An arginine on a helix of the small ribosomal subunit protein uS8 from Neorickettsia sennetsu stood out at this site, meeting the starting binder through its backbone, an acidic side chain and a methionine. The binder was an 84-residue miniprotein. All structures and all gains or losses in binding were computed, and none was checked by experiment.

Target sequence: MPNSLIADAVARIRNGQMARLREVTIYHSRVLVEIAALLKEEGYIVGYEVIEIRPSVKRIIIRLKYYCGQPVISKLKLFSRPGKRIYSRACEIPKFYGGLGISVLSTSKGILPSYKAVSSNCGGELLFGVY

Starting binder: MKITVEYVKNGKPQALTFEGPYDPNDKKEVENVIKGIKKAIKKLIGEPVPESIKILLQENGNLDVVQPPYGDKPESYMVSIEEQ

This is the structural model for those sequences.
């Protein structure tokens, strides 16, 4: 299930940052690859790599980012959950940490950070916030 | 349940699989699976499991393996639990 995979990935990234890991492994999905690309583009992770652990089975390795020995990702908050999905119109997208972080949405235009969803007047499912 | 422990070192994945009951609300089954995961890790790395390794129960019932950094050695573990 997509939100179960997202919740799992968020938990693994948060746990890895708290333990000061260099990398974490998460499940592979098209949505999770897009999320990883978004996090890299926004400067929250060093990068990501898709690996094949056996035929037709892939994983994503997330390379975690630190600045002056501190995790770049300070907070991860899951919004939508299986059975409790949260949607937002473009004009109603909440600011995360007063605008210091971003919210990540699943929209008709793909996985977008909150500021791009607003500028594109595009609402969607509110997945998680990162600060 | 089929429990697979994956270990990736220098881009080379390895895996071990074992079977056992797993209900994340059953504390005894969780403990037994955690013991099985540690045994699998020992076999994968060929040495005793570091005491610093932590196996955490997520809210969704999944298990996460957290190994604090040791030198420049990149290590990545993942546990998957699947119904057969």
């Amino acid at each position: 299930m997509p939100n179960s995979l997202i919740a799992d990935a968020v938990a693994r990234i948060r746990n890895g940052q708290m333990a000061r890991l260099r990398e974490v492994t998460i499940y592979h999905s098209r949505v999770l690859v897009e999320i990883a690309a978004l996090l890299k583009e926004e400067g929250y992770i060093v990068g990501y790599e898709v690996i094949e652990i056996r035929p037709s089975v892939k994983r994503i390795i997330i390379r975690l980012k630190y600045y002056c020995g501190q995790p770049v990702i300070s907070k991860l908050k899951l919004f939508s959950r299986p059975g409790k999905r949260i949607y937002s119109r473009a004009c109603e997208i909440p600011k995360f940490y007063g605008g210091l972080g971003i919210s990540v949405l699943s929209t008709s235009k793909g996985i977008l950070p909150s500021y791009k969803a607003v500028s594109s007047n595009c609402g969607g499912e509110l997945l998680f916030g990162v600060y | 349940m089929k429990i697979t422990v994956e270990y990736v070192k220098n881009g080379k994945p390895q895996a071990l699989t074992f079977e056992g009951p797993y209900d994340p609300n059953d504390k005894k089954e969780v403990e037994n699976v955690i013991k099985g995961i540690k045994k699998a890790i020992k076999k994968l790395i060929g040495e005793p499991v570091p005491e610093s390794i932590k196996i955490l129960l997520q809210e969704n019932g999944n298990l996460d393996v957290v190994q604090p950094p040791y030198g420049d050695k990149p290590e990545s573990y993942m546990v998957s639990i699947e119904e057969q």

That arginine was the target's Arg12. The binder's third and fourth strands met its helix, the fifth lay against the target's Thr25 to Tyr27, and the first two reached the target's Ile51, Ile53 and Arg59. Each candidate was made from the incumbent, the best design up to that point.

The E29S/D64E mutant was predicted to bind less avidly than the starting design. The binder's Asp64, on strand 4, had formed a salt bridge with the target's Arg12 and a hydrogen bond with its Asn15, while Glu29, on the binder's helix, had no lasting contact. The candidate could not be placed reliably, so the longer acid and the helix change could not be judged separately.

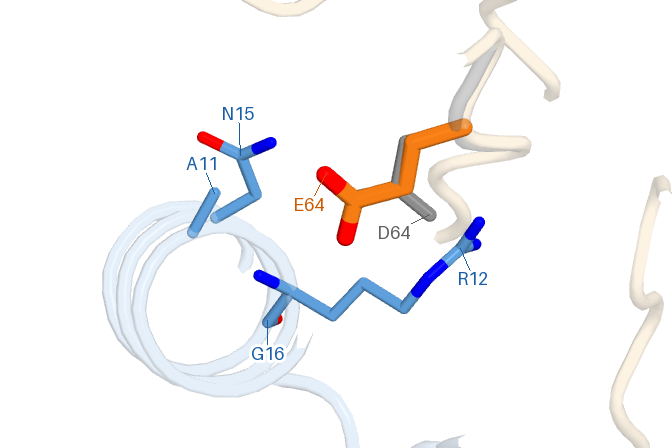
D64E overlaid on the earlier pose near the target's Arg12 and Asn15, with the old side chain gray, the new one orange and target residues blue. In every panel, a dashed line is a polar contact in that particular model; the text counts only contacts that most of the models share.

Against the incumbent, P68K likely lost on binding. Pro68, in a binder loop, had only grazed the target's Ala19 and Leu21, and the mutant had no dependable pose. Such light contacts explained little, though removing proline may have loosened the loop.

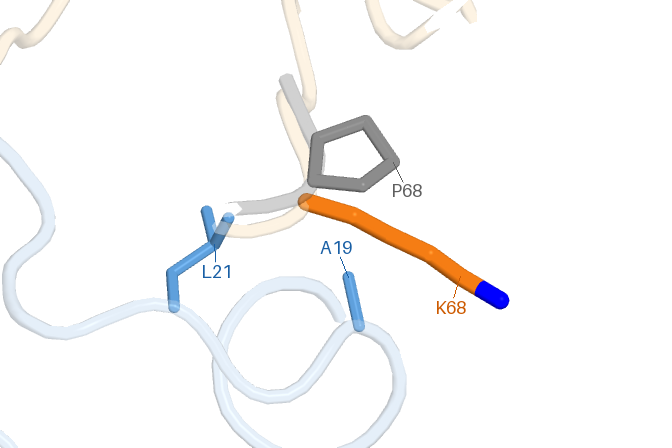
P68K beside the target's Ala19 and Leu21.

In predicted binding, V8I/S80Q made the binder inferior to the incumbent. The binder's Val8, on strand 1, had rested on the target's Ile51, and its Ser80, on strand 5, on the target's Tyr27. Both side chains grew, but with the complex uncertain, neither could be blamed.

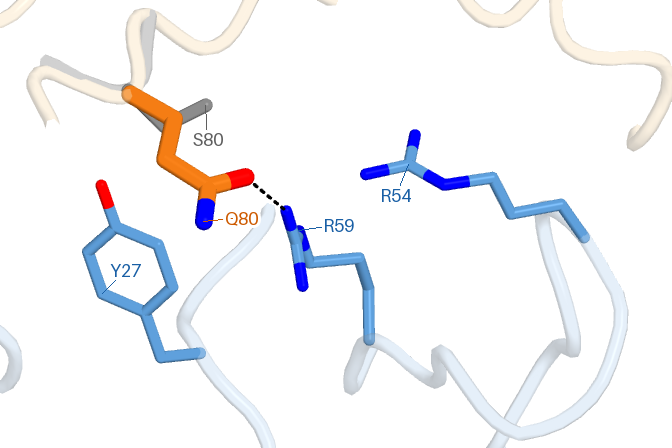
S80Q with the target's Tyr27, Arg54 and Arg59.

Of the incumbent and the P13A/Q67H/P68K/S80Q variant, the better predicted binder was the variant. On the binder's strand 2, Ala13 kept proline's contact with the target's Ile53, which the binder's Val8 now also reached. His67 brushed the target's Leu21 as glutamine had, Lys68 settled against that leucine, and Gln80 stayed on the target's Tyr27. Closer nonpolar contact may have helped, but no mutation could take the credit, and P68K alone had lost. All four were carried forward.

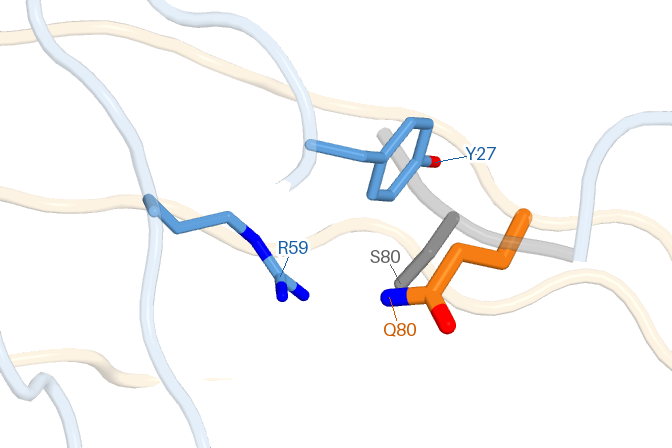
S80Q next to the target's Tyr27 and Arg59.

The A13Y/D64S mutant was expected to bind far less avidly than the new incumbent, and no trustworthy complex emerged. Tyrosine may have crowded the target's Ile53, where the binder's Ala13 had fitted. Serine gave up the charge and reach with which the binder's Asp64 had engaged the target's Arg12 and Asn15.

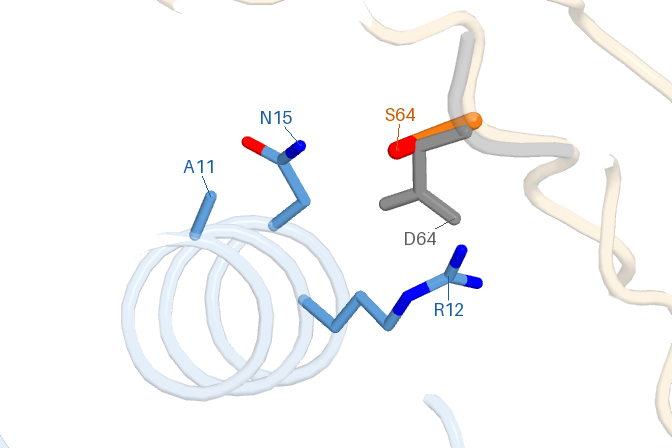
D64S near the target's Ala11, Arg12 and Asn15.

Against the incumbent, Q58E/M78I likely lost heavily on binding, and its pose was unresolved. The binder's Gln58, on strand 3, had hydrogen-bonded to the target's Asp8 and leaned on its Ala11, so glutamate risked setting acid against acid. The binder's Met78, on strand 5, had stretched across the target's Thr25, Ile26 and Tyr27, which a shorter, branched isoleucine might not manage. Either could have been responsible.

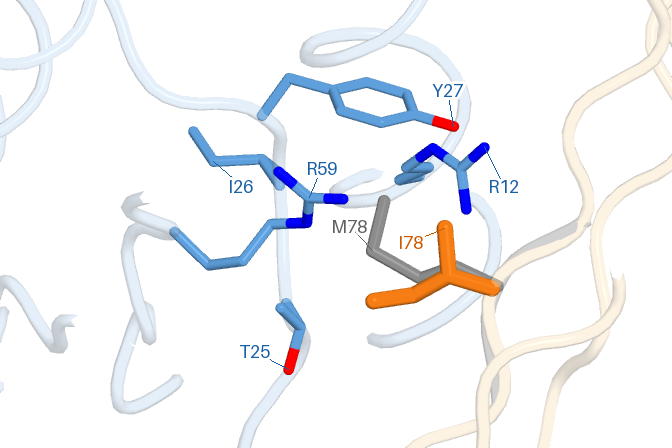
M78I overlaid on the earlier pose by the target's Thr25, Ile26 and Tyr27.

For binding, E6W presumably left the design far inferior to the incumbent. The binder's Glu6, on strand 1, had made a salt bridge with the target's Arg59, and the tryptophan mutant found no convincing placement. A large neutral ring apparently could not replace that charge pairing.

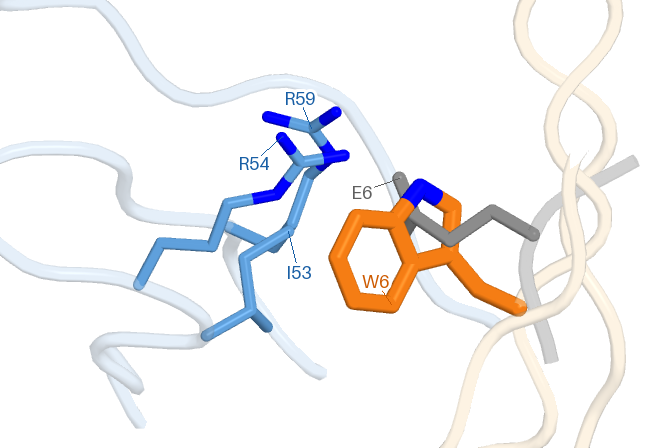
E6W with the target's Ile53, Arg54 and Arg59.

Between the incumbent and L56I/V66N/H67L/M78D, the predictions favored the incumbent by far. The binder's Leu56, on strand 3, had lain against the target's Asn15, its Val66 and, lightly, His67 against the target's Leu21, and its Met78 across the target's Thr25 to Tyr27. Asparagine and aspartate put polar groups where nonpolar side chains had fitted, a plausible cost, but four changes and an unreliable pose left the cause open.

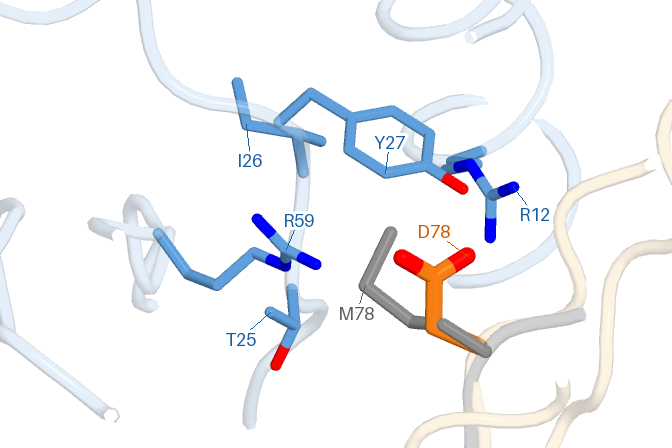
M78D overlaid on the earlier pose among the target's Arg12, Thr25, Ile26 and Tyr27.

The E6R mutant was predicted to bind far less avidly than the incumbent and could not be positioned with confidence. It replaced the binder's acidic partner for the target's Arg59 with a like charge. Together with the tryptophan result, this suggested that the acid itself mattered.

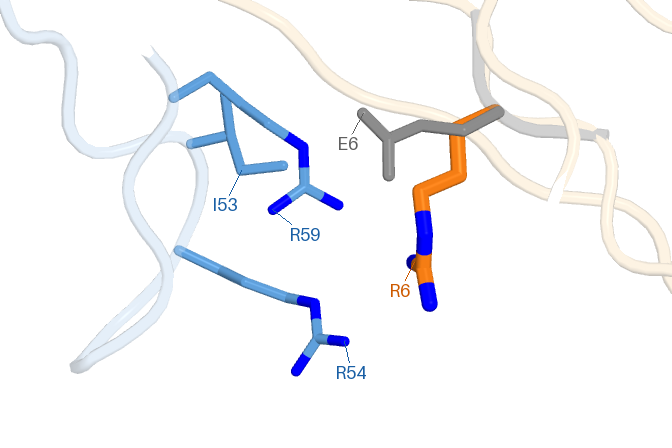
E6R overlaid on the earlier pose facing the target's Arg54 and Arg59.

Against the incumbent, Q80D likely lost on binding. Where the binder's Gln80 had rested on the target's Tyr27, aspartate hydrogen-bonded to it and formed salt bridges with the target's Arg54 and Arg59. Elsewhere, the binder's Val8 moved from the target's Ile53 to its Ile51 and Ile61, and the binder's Pro74 met the target's Arg22. However, the binder's Leu56 left the target's Asn15, and its Gln58 lost the hydrogen bond to the target's Asp8. The new charge pairs may have pulled the binder away from the target helix.

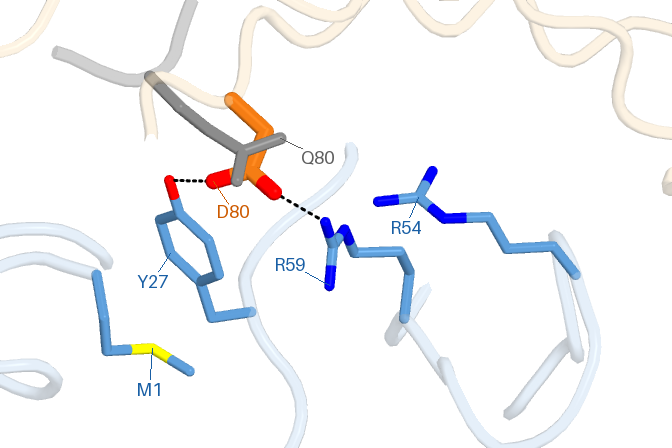
Q80D with the target's Tyr27, Arg54 and Arg59.

In computed binding, E59R/Q80G made the binder far inferior to the incumbent, with no settled pose. Glu59, in a binder loop, had paired with the target's Arg81, which arginine would tend to repel. Glycine removed the binder's side chain from the target's Tyr27 and may also have weakened strand 5.

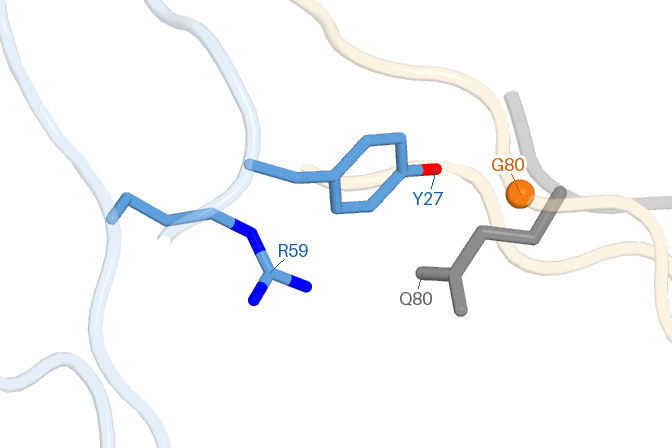
Q80G near the target's Tyr27 and Arg59.

Of the incumbent and the M78K variant, the incumbent was by far the better predicted binder, and the variant's placement was uncertain. Lysine is long and flexible like methionine, but it brought a positive charge to the binder's contact with the target's Thr25, Ile26 and Tyr27, close to the target's Arg12 and Arg59. Length alone was apparently not enough.

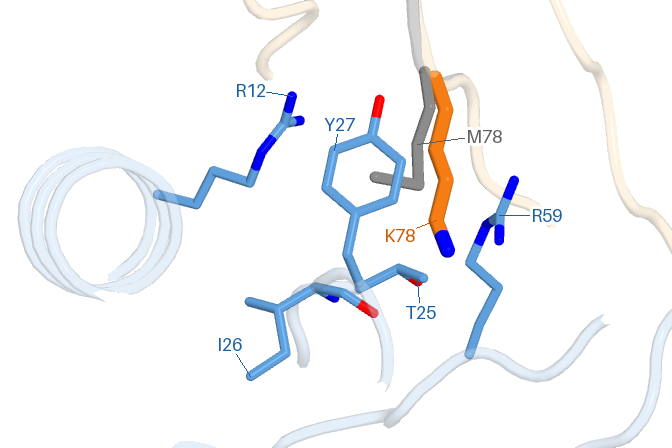
M78K overlaid on the earlier pose among the target's Arg12, Thr25, Ile26, Tyr27 and Arg59.

The K68P/E75L mutant was expected to bind far less avidly than the incumbent and gave no credible complex. Restoring proline removed the binder lysine that had lain on the target's Leu21, while the binder's Glu75, on strand 5, had made no persistent contact. Lys68 may have become useful in this background, but the second mutation prevented a firm conclusion.

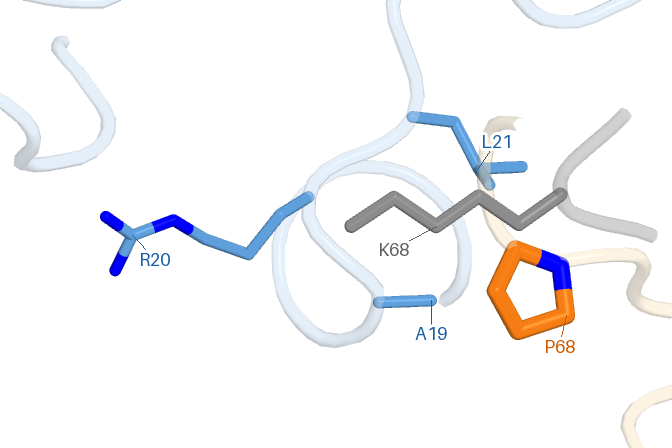
K68P overlaid on the earlier pose beside the target's Ala19, Arg20 and Leu21.

Against the incumbent, V8I likely won on binding by a wide margin. The binder's Val8 had sat on the target's Ile53, whereas isoleucine only skimmed the target's Thr25, Ile51 and Arg59, and the binder's Asn62 lost contact with the target's Pro2. These contacts did not explain the gain. Since V8I/S80Q had lost on the starting design, the benefit seemed to depend on the surrounding sequence. Ile8 was carried forward.

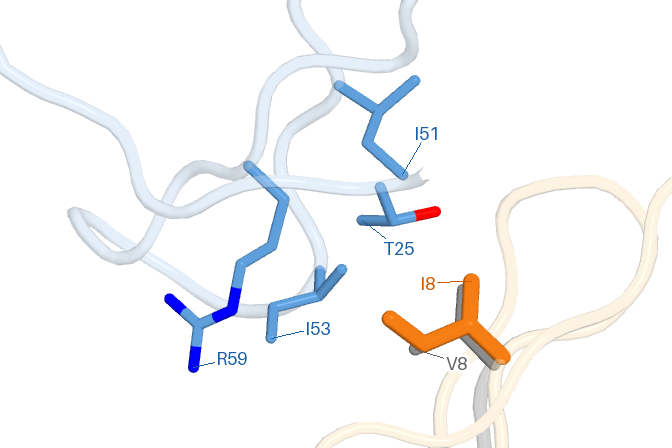
V8I among the target's Thr25, Ile51, Ile53 and Arg59.

For binding, D64E/P74K presumably made the design superior to the incumbent. The binder's Glu64 lost aspartate's salt bridge to the target's Arg12, but kept touching that residue, retained the hydrogen bond to the target's Asn15 and now lay along it too. In a binder loop, Pro74 had hardly reached the target's Glu23, while Lys74 formed a salt bridge with it despite the like charge of the target's Arg22 nearby. D64E had earlier lost alongside E29S, so the lysine was a tempting explanation, but it was never tested alone. Both mutations were kept.

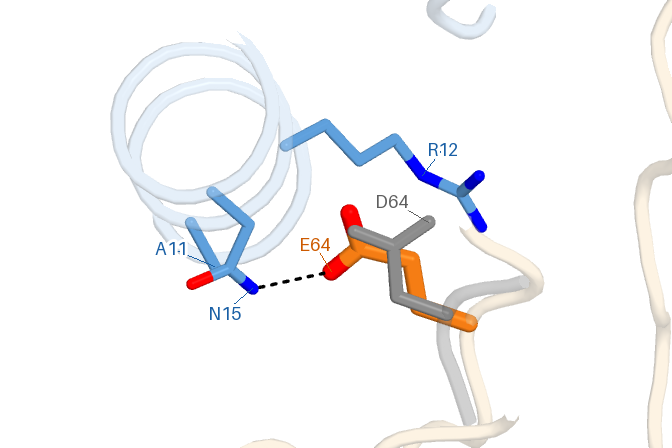
D64E with the target's Ala11, Arg12 and Asn15.

Between the incumbent and L56F/N60Q/E64S/Q80I, predicted binding favored the incumbent by far, and the variant had no reliable pose. Phenylalanine added bulk where the binder's Leu56 met the target's Asn15, and serine shortened the binder's Glu64 beside that same residue. Asn60, in a binder loop, had lightly touched the target's Asn3, Ser4, Ala7 and Asp8, and isoleucine put a branched side chain in place of the binder's Gln80 at the target's Tyr27. The individual costs could not be separated.

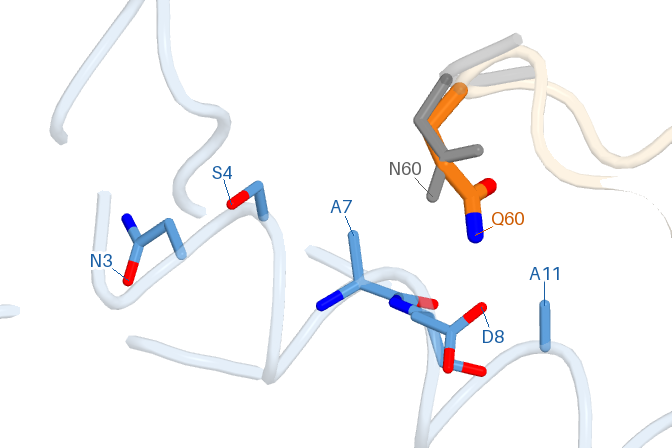
N60Q near the target's Asn3, Ser4, Ala7 and Asp8.

The best design overall was V8I/P13A/D64E/Q67H/P68K/P74K/S80Q, predicted to bind far better than the start through a confidently modelled interface.

Final binder: MKITVEYIKNGKAQALTFEGPYDPNDKKEVENVIKGIKKAIKKLIGEPVPESIKILLQENGNLEVVHKPYGDKKESYMVQIEEQ

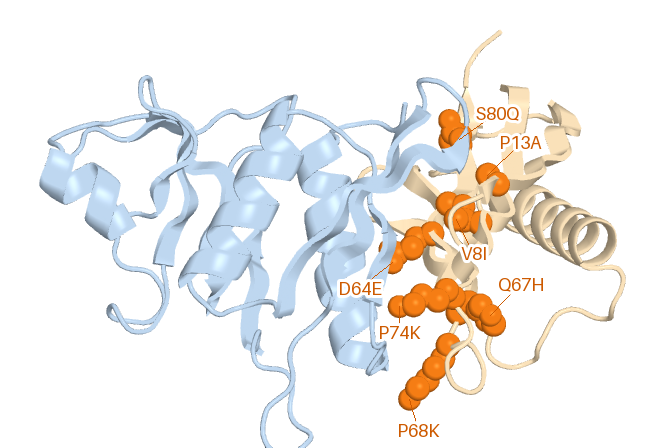
The whole final complex, with the target pale blue, the binder pale orange and side chains that differ from the start as orange spheres.

The predictions favored an acid at binder position 6, facing the target's Arg54 and Arg59, and methionine at 78, spanning the target's Thr25 to Tyr27. Isoleucine at binder position 8 was the only isolated gain, and in the final model it joined the small Ala13 against the target's Ile53. At the target helix, the favored design used Gln58 and Asn62 to hydrogen-bond with the target's Asp8, Leu56 to cover its Asn15, and an acid at 64 to meet its Arg12 and Asn15. With less direct evidence, it set Glu59 against the target's Arg81, Lys68 against its Leu21, Lys74 against its Glu23 and neutral Gln80 against its Tyr27.

The predictions argued against replacing the binder's Glu6 with an aromatic or basic residue, putting a charge at 78, or introducing aspartate at 80, even with the salt bridges it offered. Serine at 64 appeared only in losing combinations. Several mutations occurred in both winners and losers, so these preferences held best as a set.